The target is the thiol:disulfide interchange protein DsbD from Pseudomonadota.

Target sequence: MALHVLDVKGLKCPLPILRAKKALAALEGGEELEVLATDAGAPDDFAAFCRQTGHVLVLSEEADGVFRLVLRHK

Starting nanobody, numbered sequentially along the chain: QWQLVESGGGLVQAGGSLRLSCTASGFKESDVHAGWYRQTAGNEREWVAFIIDPNQPFYADSVKGRFTISRDNAKNTVYLQMNSLKPEDTAVYYCAAFDEDTLEFSWGQGTPVTVSS

All structures and outcomes here are computed predictions, and none has been measured.

## Step 1: Position 52

What does I52→L do in the binder's CDR2?

It ranks about the same, so the starting design remains the parent sequence, the base for the next step. Leucine still touches target I17 and L18 but trades K21 for F49, while binder D53 loses its salt bridge to target K21. Either hydrophobic shape seems acceptable here.

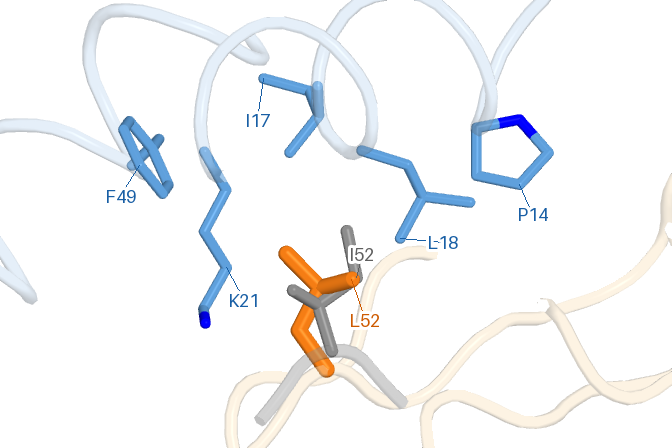
I52→L near target I17, L18, K21 and F49, with the old side chain gray, the new one orange and target residues blue. The close-ups each come from a single predicted structure, whose polar contacts are dashed; some don't hold up in repeat predictions, and the text doesn't count them.

## Step 2: Position 33

How does H33→Y fare in CDR1?

The ranking hardly moves, and the parent sequence stays. Histidine rests against target L18 and K21, whereas tyrosine leaves L18 and adds a hydrogen bond to K21. The gain and loss may cancel.

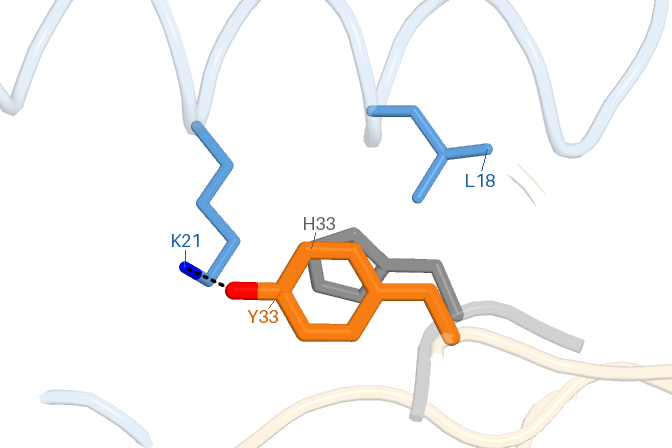
H33→Y beside target L18 and K21.

## Step 3: Positions 98 and 100

What follows from F98→V and E100→W in CDR3?

The pair ranks about level and is not kept. Valine still reaches target L18. Tryptophan exchanges glutamate's salt bridge to target K21 for packing against K21, K22 and A25, retaining the backbone hydrogen bond to K22. Binder D101 gains a backbone bond to target K22, and binder D53 loses its salt bridge. Added packing may offset the lost charge pairing.

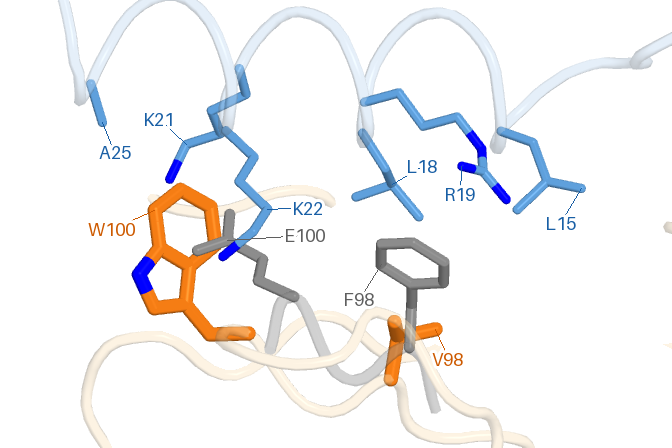
F98→V and E100→W with target L18, K21, K22 and A25.

## Step 4: Positions 33 and 50

What if H33→Y comes with F50→D?

This design ranks lower and is dropped. It has no reliably predicted pose, so its contacts are unknown. Since H33→Y alone is neutral, suspicion falls on aspartate, which puts a charge where phenylalanine covers the nonpolar target residues P14 and L18.

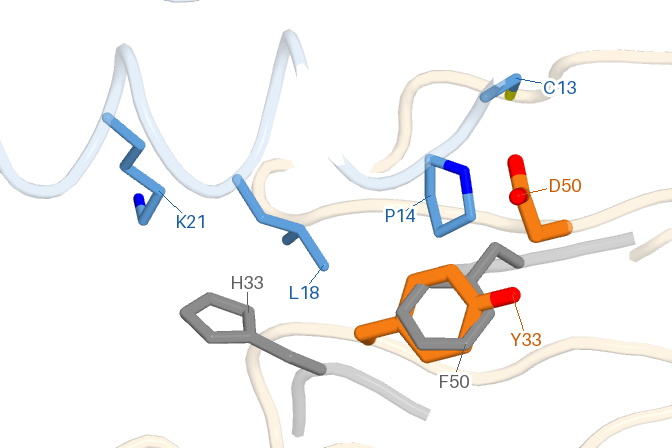
H33→Y and F50→D with target P14, L18 and K21.

## Step 5: Positions 100 and 103

Where do E100→Q and L103→Y leave the design?

It ranks much as before, and neither is adopted. Glutamine keeps the backbone hydrogen bond to target K22, and tyrosine adds K22 to leucine's contact with target R19. Binder positions 100 and 53 both lose their salt bridges to target K21, suggesting that these are dispensable or compensated.

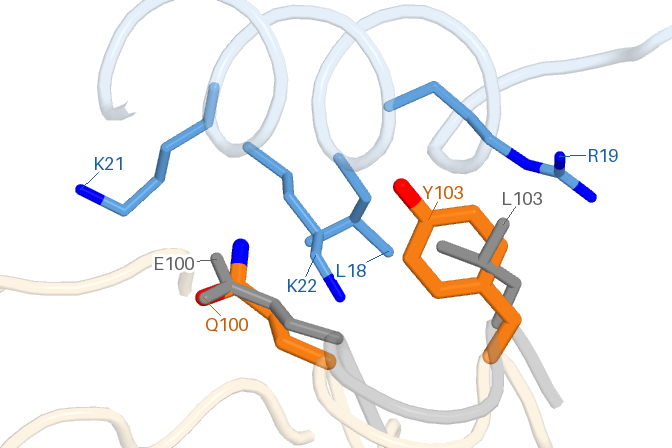
E100→Q and L103→Y near target R19, K21 and K22.

## Step 6: Position 98

What does F98→V do alone?

The rank is essentially unchanged, so F98 stays. Valine preserves the contact with target L18, although binder F50 loses its own. The binder's D53 salt bridge and E100 backbone hydrogen bond also disappear. A large ring seems unnecessary at position 98.

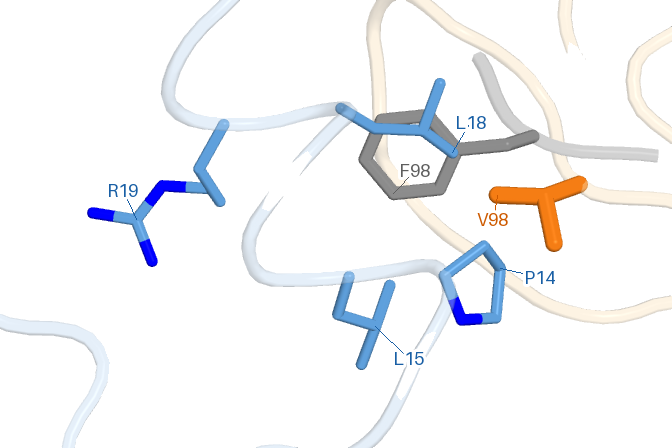
F98→V among target L15, L18 and R19.

## Step 7: Positions 50 and 100

How do F50→W and E100→Q fare together?

They rank lower and are discarded. The binder cannot be placed with confidence, leaving no new contacts to compare. E100→Q is tolerated in step 5, so tryptophan may be too bulky for phenylalanine's place against target P14 and L18, though it is never tested alone.

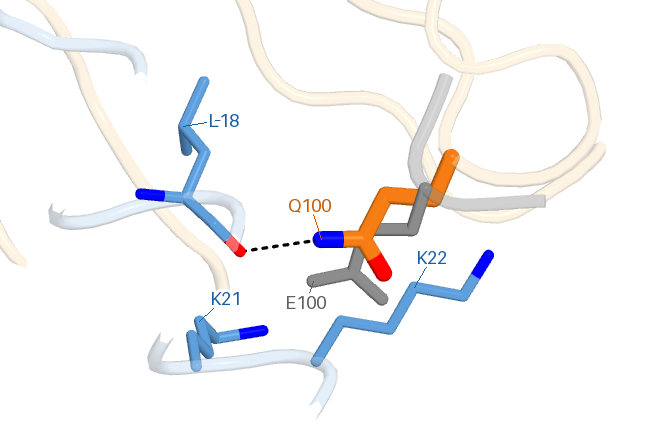
E100→Q with target L18, K21 and K22.

## Step 8: Positions 58 and 101

What comes of F58→S with D101→A?

The result ranks lower, and the parent sequence stands. No dependable pose emerges. In the parent, binder F58 lies against target I17 and D45, while binder D101 only grazes target K22. Losing the ring is therefore the likelier cause, although the replacements are not separated.

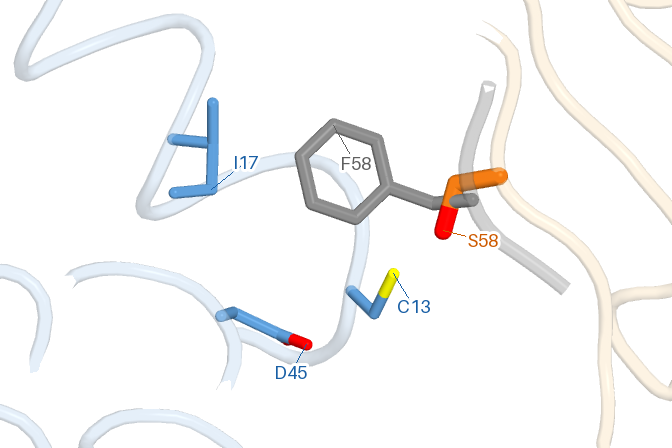
F58→S with target C13, I17 and D45.

## Step 9: Positions 50 and 56

What happens with F50→Y and Q56→L?

The design ranks higher and becomes the parent sequence. Tyrosine covers target P14 and L18 as phenylalanine does. Leucine gives up glutamine's hydrogen bond to the backbone of target A48 but stays against F49 and Q52. Binder F105 gains target L18, and binder D53 loses its salt bridge. A nonpolar neighbor may suit target F49, but neither replacement can be credited alone.

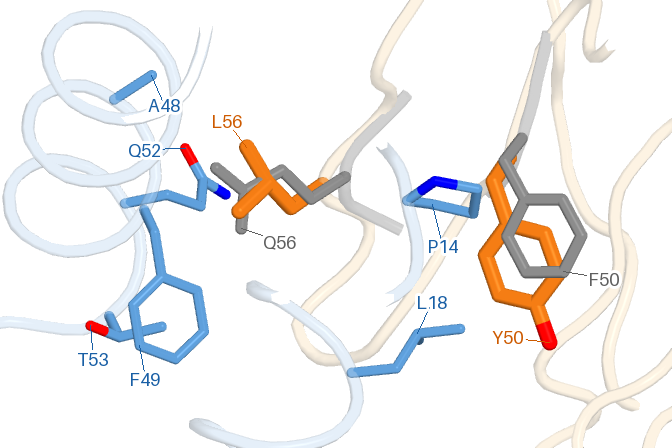
F50→Y and Q56→L with target P14, L18, A48, F49 and Q52.

## Step 10: Positions 52 and 101

How does the new parent sequence respond to I52→V and D101→Y?

The variant ranks lower and is set aside. Isoleucine here touches target K21 and F49, but the shorter valine reaches only K21. Position 101 still just brushes target K22, and binder E100 loses its backbone bond to that lysine. Reduced hydrophobic packing may contribute.

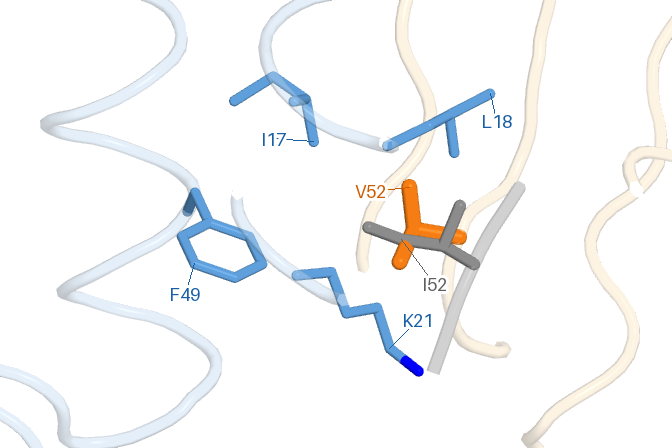
I52→V near target K21 and F49.

## Step 11: Positions 58 and 105

What is the effect of F58→E with F105→T?

Together they rank lower, so both phenylalanines stay. Glutamate leaves target I17 and D45 for a hydrogen bond to Q52, while threonine loses target L18 and scarcely meets L15. The pose shifts: binder Y37 and P57 gain hydrogen bonds, but binder W47 and Y50 lose target P14 and L18, respectively. New polar contacts apparently cannot replace the aromatic packing.

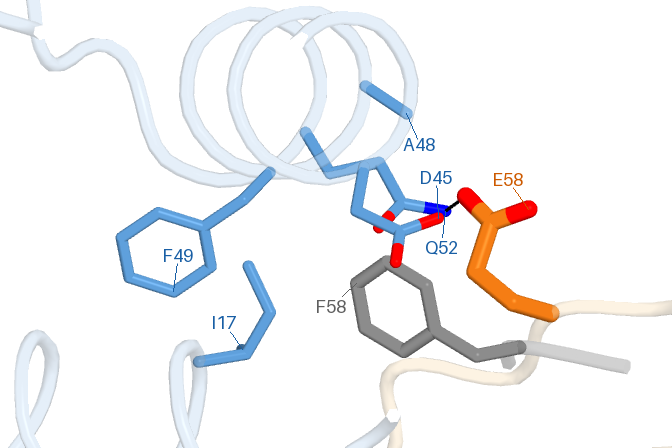
F58→E with target I17, D45 and Q52.

## Step 12: Position 33

How does H33→D fare?

It ranks higher and is carried forward. Histidine in this parent sequence only skims target K21, whereas aspartate forms a salt bridge with it and touches L18. Binder E100 loses its own bridge to target K21 and its backbone bond to K22. This isolated replacement suggests that position 33 is the better place for a negative charge facing that lysine.

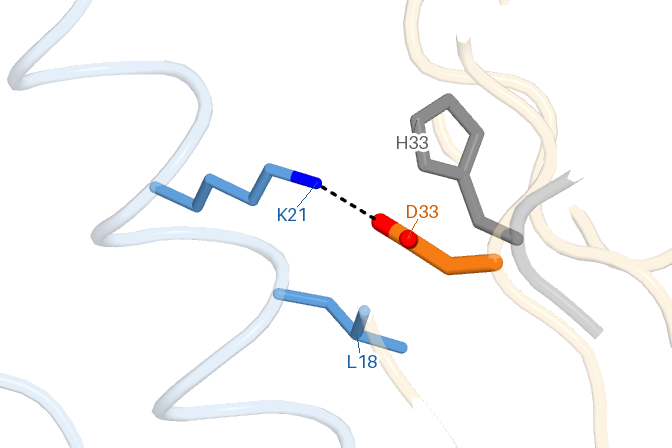
H33→D beside target L18 and K21.

## Step 13: Positions 56 and 105

What do L56→W and F105→I bring?

The design ranks lower, and neither is retained. Tryptophan meets the same target residues as leucine, A48, F49 and Q52, while isoleucine keeps target L15 but loses L18. Binder F58 and P54 lose target I17 and Q52, respectively. These losses may outweigh the gains, which include a salt bridge from binder E100 to target K22.

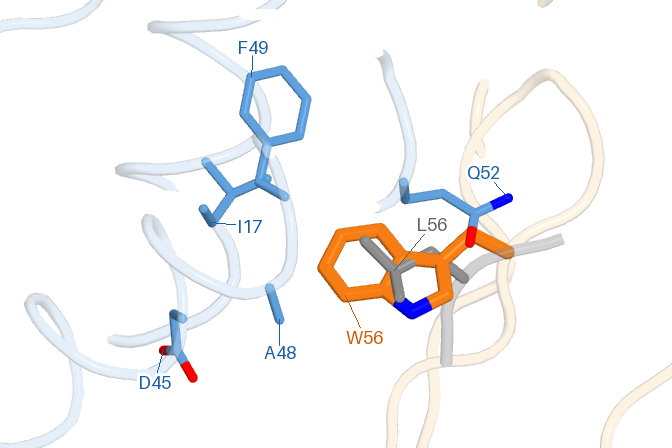
L56→W near target A48, F49 and Q52.

## Step 14: Position 100

Does the shorter acid of E100→D matter?

It ranks roughly even, leaving the parent sequence as it is. Glutamate now makes only glancing contact with target K21 and K22. Aspartate settles against K22 with a backbone hydrogen bond, which seems to add little.

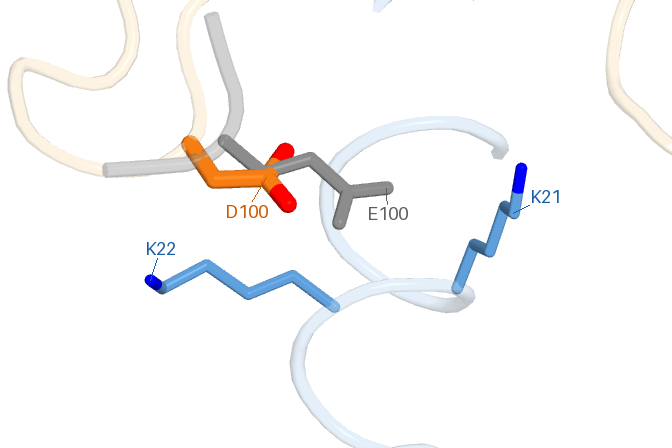
E100→D beside target K21 and K22.

## Step 15: Positions 50 and 54

What results from Y50→F with P54→H?

This pair ranks higher, and both enter the parent sequence. The restored phenylalanine keeps target P14 and L18. Histidine loses proline's contact with target Q52 and finds no lasting partner, but binder D53 now lies against Q52 with a backbone hydrogen bond, and binder D33 adds packing against target K21. Removing proline may let the loop settle differently, though neither replacement is isolated.

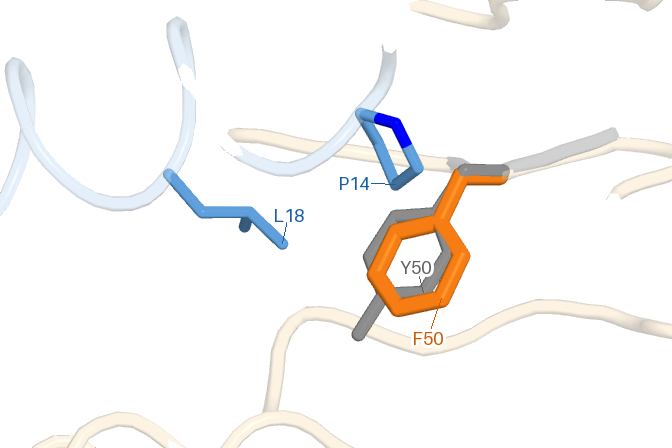
Y50→F against target P14 and L18.

## Step 16: Positions 52 and 98

What if I52→L is paired with F98→W?

The combination ranks lower and is dropped. Leucine keeps target I17 but trades L18 for F49, while tryptophan spreads from target L18 onto L15 and R19. Binder D53 loses its contacts with target Q52, and binder D33 its packing against target K21. Since I52→L is neutral in step 1, the larger ring or the changed parent sequence may be responsible.

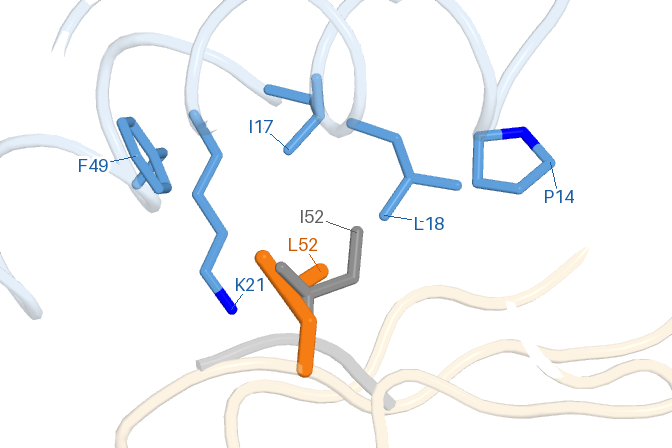
I52→L among target I17, L18 and F49.

## Step 17: Position 55

What does N55→G do in CDR2?

Glycine ranks lower, so asparagine stays. The hydrogen bond to target Q52 vanishes with no stable contact in its place, and binder I52 moves from target I17 and L18 to F49. Asparagine probably helps position the loop, which flexible glycine may loosen.

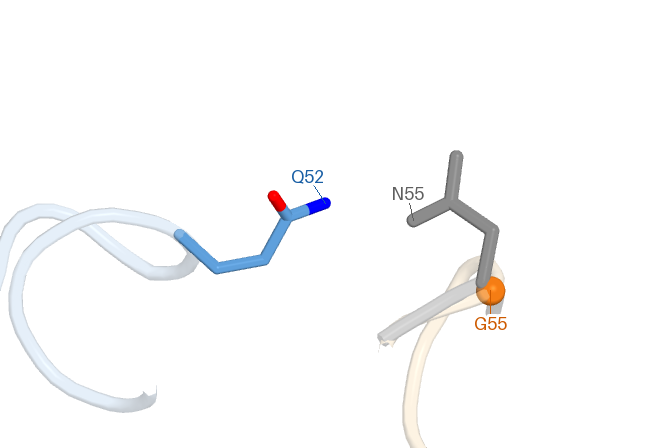
N55→G beside target Q52.

## Step 18: Positions 58 and 103

How do F58→R and L103→V fare?

They rank far lower and are not adopted. Arginine keeps target C13 and D45, adding a salt bridge to D45, but loses I17. Valine retains target R19 and adds K22. Binder D53 also loses target Q52 and T53. The new charge pair seems a poor exchange for these contacts, although valine's share is unknown.

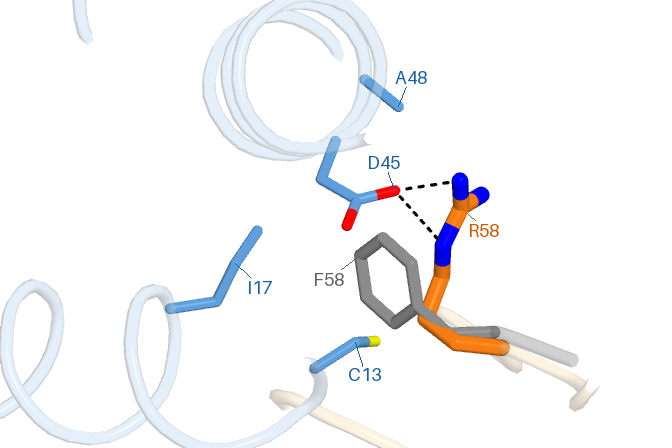
F58→R with target C13, I17 and D45.

## The resulting design

Which sequence ranks highest overall?

The design from step 15 does, ranking far higher than the start with a moderately confident predicted interface. Its net replacements are H33→D, P54→H and Q56→L.

Final nanobody: QWQLVESGGGLVQAGGSLRLSCTASGFKESDVDAGWYRQTAGNEREWVAFIIDHNLPFYADSVKGRFTISRDNAKNTVYLQMNSLKPEDTAVYYCAAFDEDTLEFSWGQGTPVTVSS

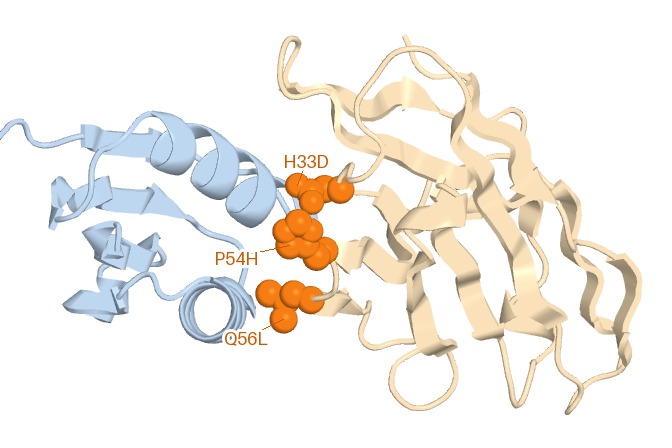
The final complex, with the target pale blue, the binder pale orange and side chains that differ from the start as orange spheres.

What does this target want from a binder?

The predictions favor hydrophobic cover for target C13, P14, L15, I17 and L18, supplied by binder W47, F50, I52, F58, F98 and F105, with binder L103 against target R19. They also favor aspartate at binder position 33, facing target K21, the only gain traced to a single replacement. In CDR2, the preferred arrangement has leucine at 56 against target F49, with binder N55 and D53 hydrogen bonding to target Q52.

Binder position 50 appears to accept phenylalanine or tyrosine, and position 100 tolerates varied side chains. The predictions disfavor glycine at 55. On the less certain evidence of paired replacements, they also disfavor aspartate or tryptophan at 50, polar or charged residues at 58, and smaller side chains at 105. Extra bulk or an added salt bridge tends not to help when existing hydrophobic contacts are lost.